Client: A lone aspartate stands out in this mostly hydrophobic, largely helical site on a DUF6884 domain-containing protein from Mycobacteriales.

The target sequence is: MKGGVLVVVACAAAKREYPAPAAELYCSNHFTFMLTAARSEAADTTRVCGKPAGVAIVSALHGLVDLDTVIAPYDLKMGQPGACGPDLLAAQLCVRRPDEIIAMLPAAYLKALSAGVHLVNEAGIADIVLMDAFEAAPGIGYQRGVAASLLRNAGSIGTARLASIEVDSADG

My starting nanobody is: QLQLVESGGGLVQAGGSLRLSCTASGSTGLSGWFRQGPGKEREFVAVIMIPRKLPYYVDSVKGRFTISRDNAKNTLYLQMNSLKSEDTAVYYCAAISSNGYFRFYWGKGTRVTVSS

Predicted structure:
Amino acid sequence: MKGGVLVVVACAAAKREYPAPAAELYCSNHFTFMLTAARSEAADTTRVCGKPAGVAIVSALHGLVDLDTVIAPYDLKMGQPGACGPDLLAAQLCVRRPDEIIAMLPAAYLKALSAGVHLVNEAGIADIVLMDAFEAAPGIGYQRGVAASLLRNAGSIGTARLASIEVDSADG
Amino acid sequence: QLQLVESGGGLVQAGGSLRLSCTASGSTGLSGWFRQGPGKEREFVAVIMIPRKLPYYVDSVKGRFTISRDNAKNTLYLQMNSLKSEDTAVYYCAAISSNGYFRFYWGKGTRVTVSS
Repeated sequence: MKGGVLVVVACAAAKREYPAPAAELYCSNHFTFMLTAARSEAADTTRVCGKPAGVAIVSALHGLVDLDTVIAPYDLKMGQPGACGPDLLAAQLCVRRPDEIIAMLPAAYLKALSAGVHLVNEAGIADIVLMDAFEAAPGIGYQRGVAASLLRNAGSIGTARLASIEVDSADG
Repeated sequence: QLQLVESGGGLVQAGGSLRLSCTASGSTGLSGWFRQGPGKEREFVAVIMIPRKLPYYVDSVKGRFTISRDNAKNTLYLQMNSLKSEDTAVYYCAAISSNGYFRFYWGKGTRVTVSS
């Protein structure tokens, strides 16, 4: 997606045994929860900001993958030989050129993506703003708290529950 | 210090073809071609990754341009077919060094002029 906002989540180790669209290939509860939160954030961004927004997955093998792209199961983790690095991500970002990326990613994935964004920005190819959704939430429990907050802020419930929304966020 | 030297630019009629070459002084990972047309900002044209040799193109050149690489010669190519006046630009070779990624290194450019 050229321009607009791209919300990104990481792949998961648990996968279906057959090729499937990327959104359906990864089958852990954690992945499903994060994907749902990411879809909510993208929808909320479009509603509030009027910008195109979408979701992609950072695959350890394939780099940035659209949700509907059919891919085969694989057994590869970030950091292993052949895994997605900053150069693959930079190549894909040369094509996609989002204005902003909202990263809901573990540290290894974020490090690679950040380096890829740096490459294309330094080269003057793009001017991508990378936002780390988990900056203040380094552990998985905290990251799920951030994701839950994104879900609570989605749709029409935000403004009608101003005080409640703030109380709910504080529970995080 | 990675050095990149382009060649193959020139004047060509619309519909014609040119082949650009870029020789690198060392081993590269991601490498590609960028261009800057008159009064425009530098834009992405094509990149190719090593070892996968997976190419990526800007939409406006898909089907007309082909990026390729001869690893033995450390040479990157851009075959440009069905050239249009909109392709008139200075074409720059760019690459990331294999032993560190943190920036693109750039050639000095080669001029391509497509006349109508």

Consultant: That is target Asp87, numbering each chain sequentially rather than by an antibody scheme. Binder Met49 lies against it, while binder Phe44, Val47 and Tyr56 cover the nearby helical surface. All structures and outcomes here are computed predictions about the interface, not measurements.

Client: What does p.Phe102Tyr do in the binder?

Consultant: Predicted affinity rises. Phenylalanine only grazes target His118 and Leu119, whereas tyrosine rests against target Pro86, which may seat the ring better. This design becomes the template.

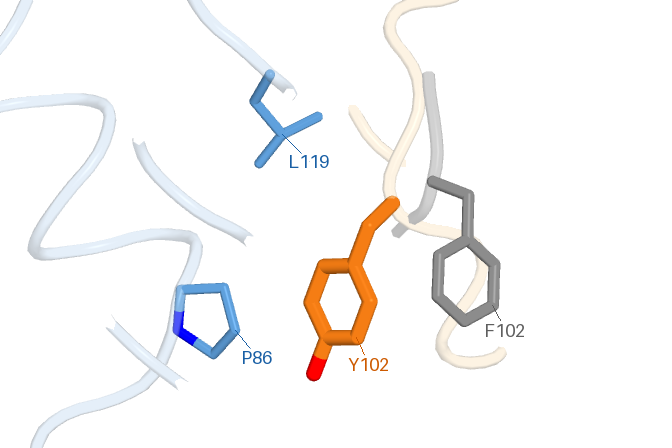
Binder p.Phe102Tyr, old side chain gray and new orange, with target Pro86 and Leu119 in blue. Each close-up shows one of several predicted models, with close polar atoms joined by dashes; the text goes by what most predictions agree on, which may be fewer bonds.

Client: And p.Arg52Leu on that template?

Consultant: Predicted affinity falls sharply. Arginine lies against target Leu61 and hydrogen-bonds to its backbone and that of Gly82. A leucine side chain cannot make those bonds, and the design has no reliable placement on the target.

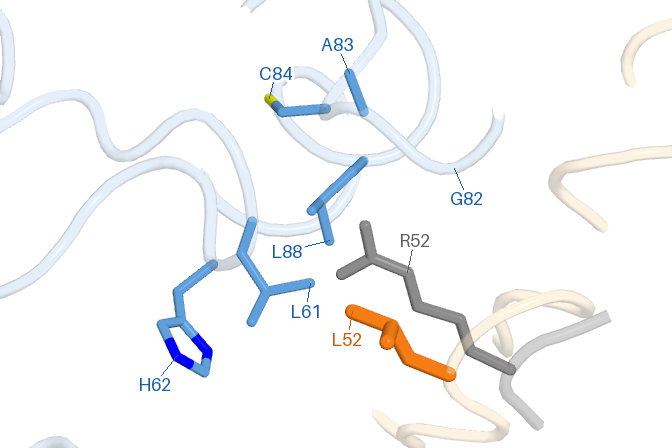
Binder p.Arg52Leu with target Leu61, His62 and Gly82.

Client: What about a ring there, p.Arg52Phe?

Consultant: It is predicted to destabilize the complex greatly. No dependable binding arrangement emerges, plausibly because a ring cannot replace arginine's hydrogen bonds to the target backbone.

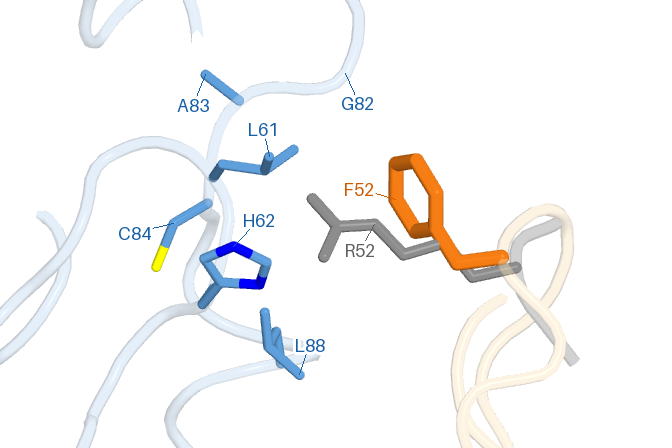
Binder p.Arg52Phe near target Leu61, Gly82 and Leu88.

Client: How does p.Tyr56Trp fare?

Consultant: Predicted affinity falls steeply. Tyrosine sits against target Ala91, Gln92 and Val95. Tryptophan may be too bulky there, though the modelled complex is too uncertain to show a clash.

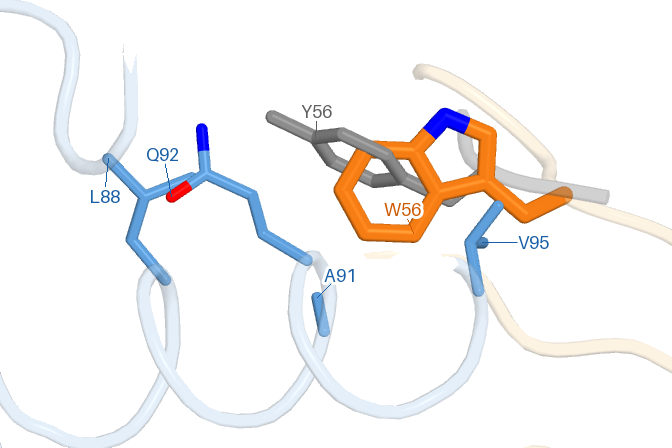
Binder p.Tyr56Trp with target Ala91, Gln92 and Val95.

Client: What happens with p.Arg52Ile?

Consultant: There is a large fall in predicted affinity. Isoleucine's branched hydrocarbon offers nothing to the backbone groups of target Leu61 and Gly82, and the binder's position becomes uncertain.

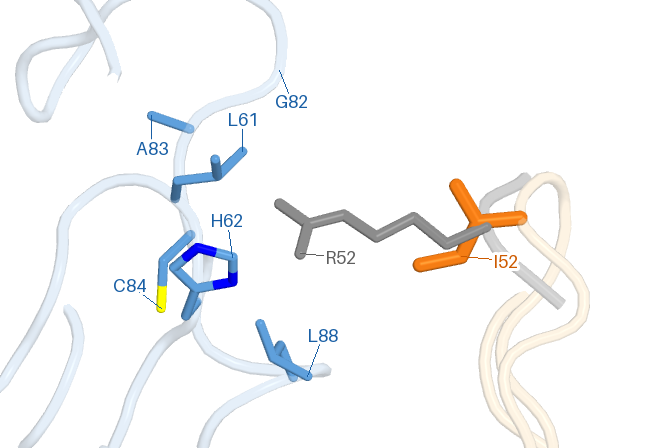
Binder p.Arg52Ile beside target Leu61, His62 and Gly82.

Client: And p.Arg52Met?

Consultant: Predicted affinity falls, though less severely. Methionine loses arginine's hydrogen bonds and keeps no consistent target contact. Its flexible, unbranched chain may be easier to accommodate than the other replacements, but the template keeps Arg52.

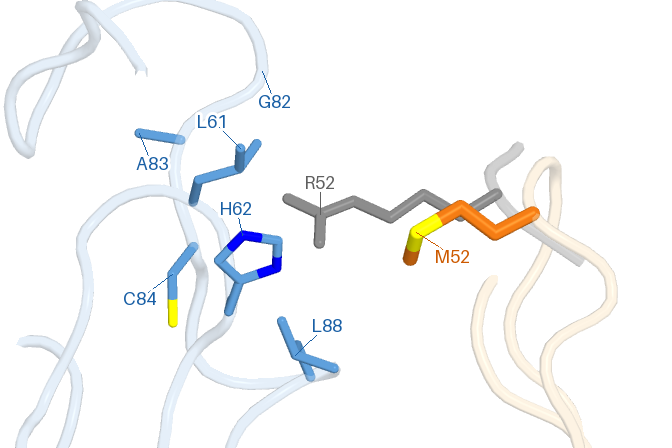
Binder p.Arg52Met with target Leu61, Gly82 and Leu88.

Client: What does p.Tyr102Trp give?

Consultant: It is predicted to destabilize the complex strongly. Tyrosine's contact with target Pro86 gives way to a model with no trustworthy fit. The larger double ring may not suit the space.

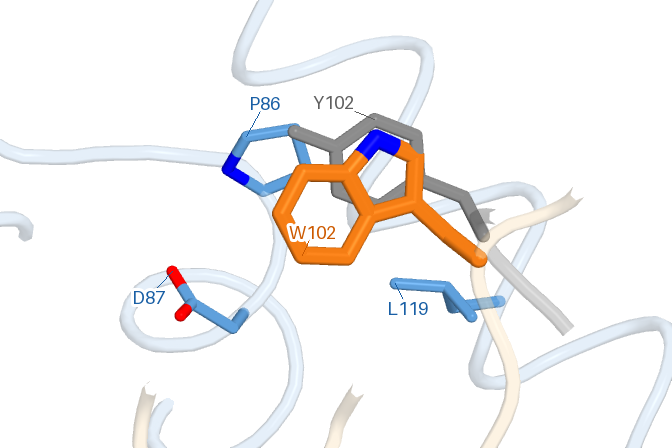
Binder p.Tyr102Trp with target Pro86, Asp87 and Leu119.

Client: And next door, p.Arg103His?

Consultant: Predicted affinity falls a long way. Arginine only brushes target Leu119, yet the histidine design cannot be placed reliably. So faint a contact does not explain the loss.

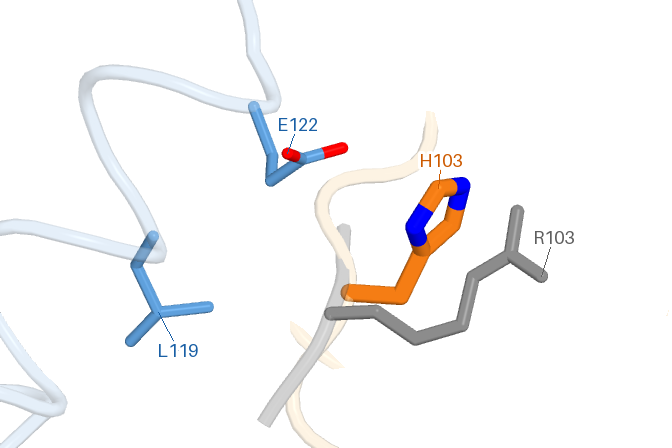
Binder p.Arg103His near target Leu119 and Glu122.

Client: How about p.Tyr56Arg?

Consultant: The prediction is a greatly destabilized complex. A flexible, charged chain replaces the ring lying on target Ala91, Gln92 and Val95, and no convincing arrangement results. That largely nonpolar patch probably suits the ring better.

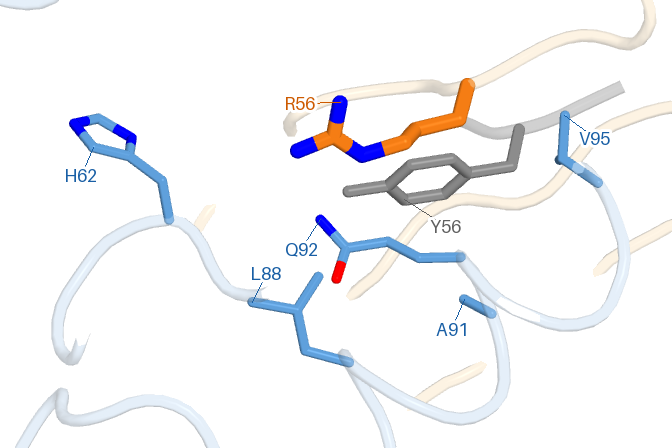
Binder p.Tyr56Arg with target His62, Ala91, Gln92 and Val95.

Client: What comes of p.Tyr102Lys?

Consultant: Predicted affinity is essentially unchanged. Lysine trades tyrosine's packing against target Pro86 for a salt bridge with target Asp87, and the two appear to be worth about the same. The template retains Tyr102.

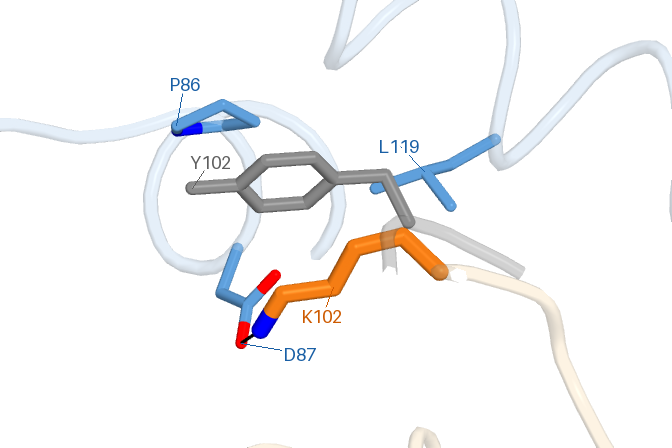
Binder p.Tyr102Lys beside target Pro86, Asp87 and Leu119.

Client: And p.Gly29Ser?

Consultant: Predicted affinity rises sharply. Glycine has no lasting target contact, while serine hydrogen-bonds to target Asp87. A small hydroxyl is a good partner for a carboxylate, and replacing glycine may also steady the binder loop. This becomes the template, carrying Ser29 and Tyr102.

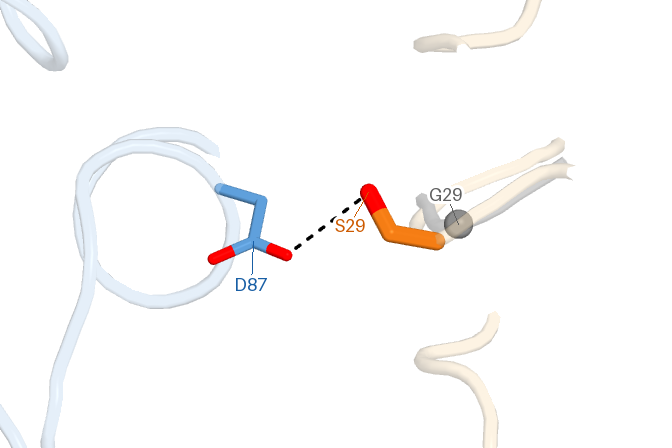
Binder p.Gly29Ser with target Asp87.

Client: What does p.Tyr56Arg do on this template?

Consultant: Again, predicted affinity falls steeply. Without the ring against target Ala91, Gln92 and Val95, the binder has no reliable placement, even with Ser29 present.

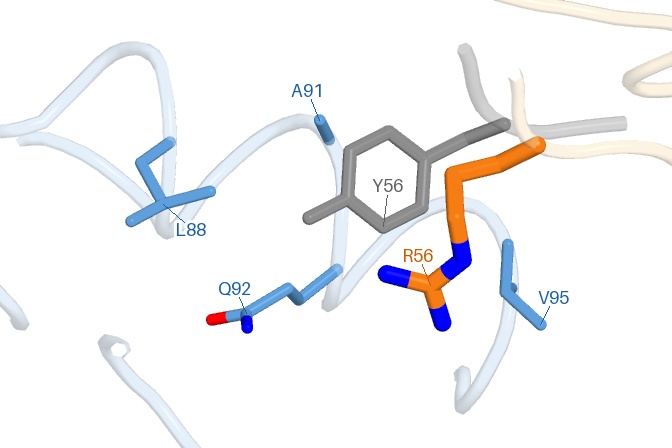
Binder p.Tyr56Arg near target Leu88, Ala91, Gln92 and Val95.

Client: And p.Arg52Leu in this background?

Consultant: It is predicted to destabilize the complex, though less than before. Here arginine only skims target Leu61 and Leu88, and leucine holds no regular contact. Binder Met49 gains packing against target Ala91 without making up the loss. With Ser29 present, the interface may depend less on Arg52.

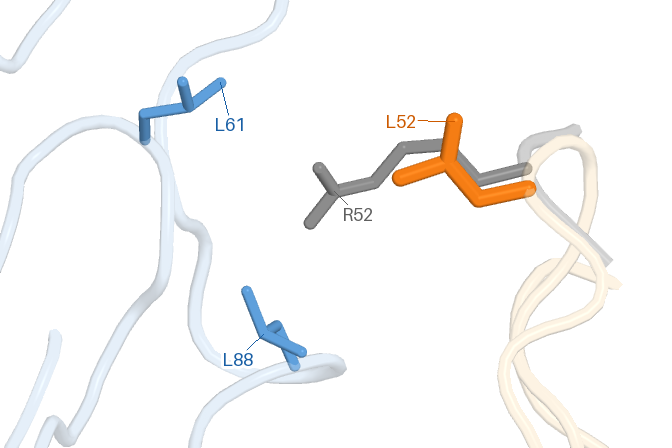
Binder p.Arg52Leu with target Leu61 and Leu88.

Client: What is the effect of p.Leu30Asn?

Consultant: Predicted affinity falls heavily. Leucine rests on target Ala91, and with asparagine the binding arrangement is uncertain. A polar amide is probably a poor cover for alanine's methyl group.

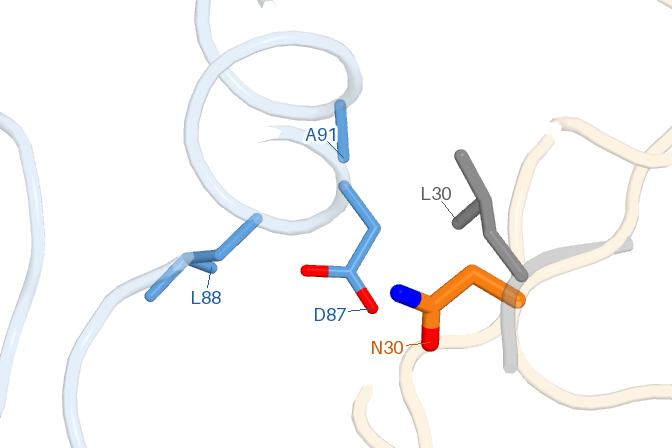
Binder p.Leu30Asn, laid onto the template's pose, with target Asp87, Leu88 and Ala91.

Client: What about a small residue, p.Tyr56Ser?

Consultant: That is predicted to destabilize the complex severely. Tyrosine spans target Ala91, Gln92 and Val95, whereas serine scarcely reaches Val95. Binder Met49 and Phe104 pick up contacts with target Ala91 and Ile125 respectively, but these apparently cannot replace the ring.

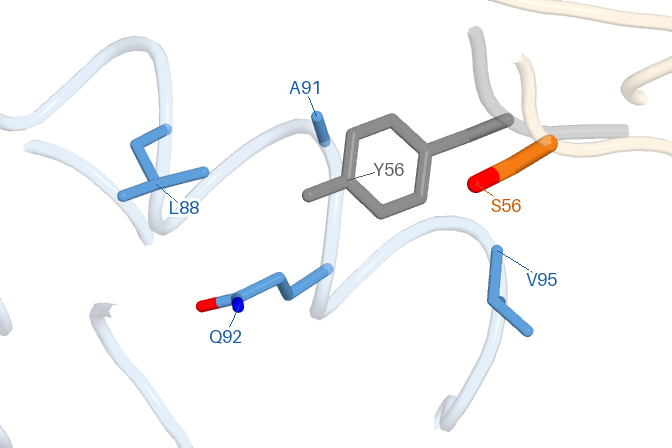
Binder p.Tyr56Ser beside target Ala91, Gln92 and Val95.

Client: And p.Met49Tyr?

Consultant: It is predicted to stabilize the complex. Tyrosine touches target Asp87 and Leu88 just as methionine does, while binder Leu30 gains packing against target Asp87, and binder Arg52 against target Leu61. The broader, stiffer side chain may help settle its neighbours. The substitution joins the template.

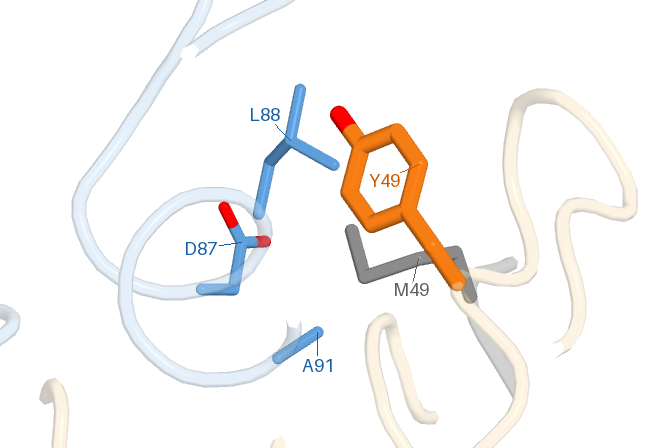
Binder p.Met49Tyr with target Asp87, Leu88 and Ala91.

Client: Which design ranks highest overall?

Consultant: The one with p.Gly29Ser + p.Met49Tyr + p.Phe102Tyr. Its predicted affinity is far above that of the starting design, and its interface is modelled with confidence.

Its sequence is: QLQLVESGGGLVQAGGSLRLSCTASGSTSLSGWFRQGPGKEREFVAVIYIPRKLPYYVDSVKGRFTISRDNAKNTLYLQMNSLKSEDTAVYYCAAISSNGYYRFYWGKGTRVTVSS

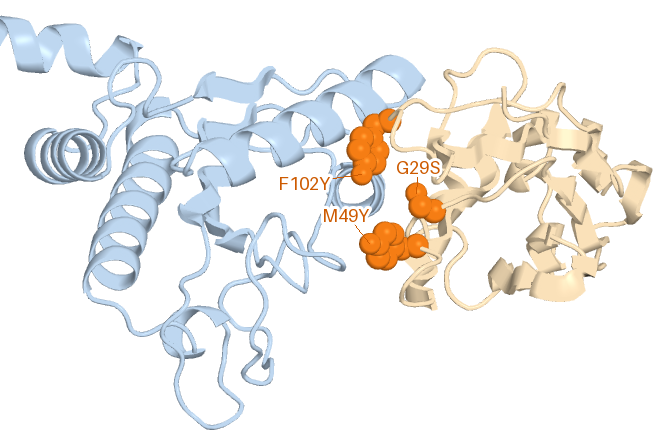
The whole final complex, target pale blue and binder pale orange, with side chains that differ from the start as orange spheres.

Client: So what does this target want from a binder?

Consultant: The predictions favor surrounding target Asp87, with a hydrogen bond from binder Ser29 and packing from Leu30, Tyr49 and Tyr102. Lysine does about as well at binder position 102, where it forms a salt bridge.

They also favor covering the target helix around Ala91 and Val95, with hydrophobic leucine at binder position 30 and tyrosine at 56. Arginine is preferred at binder position 52, where it can bond to the backbone of target Leu61. Binder Phe34, Phe44, Val47, Ile96, Phe104 and Trp106 add nonpolar contact, and Arg42 bonds to the backbone of target Ala123, though no substitution tests these.

The predictions argue against tryptophan at binder positions 56 or 102, arginine or serine at 56, hydrophobic replacements at 52, asparagine at 30 and histidine at 103.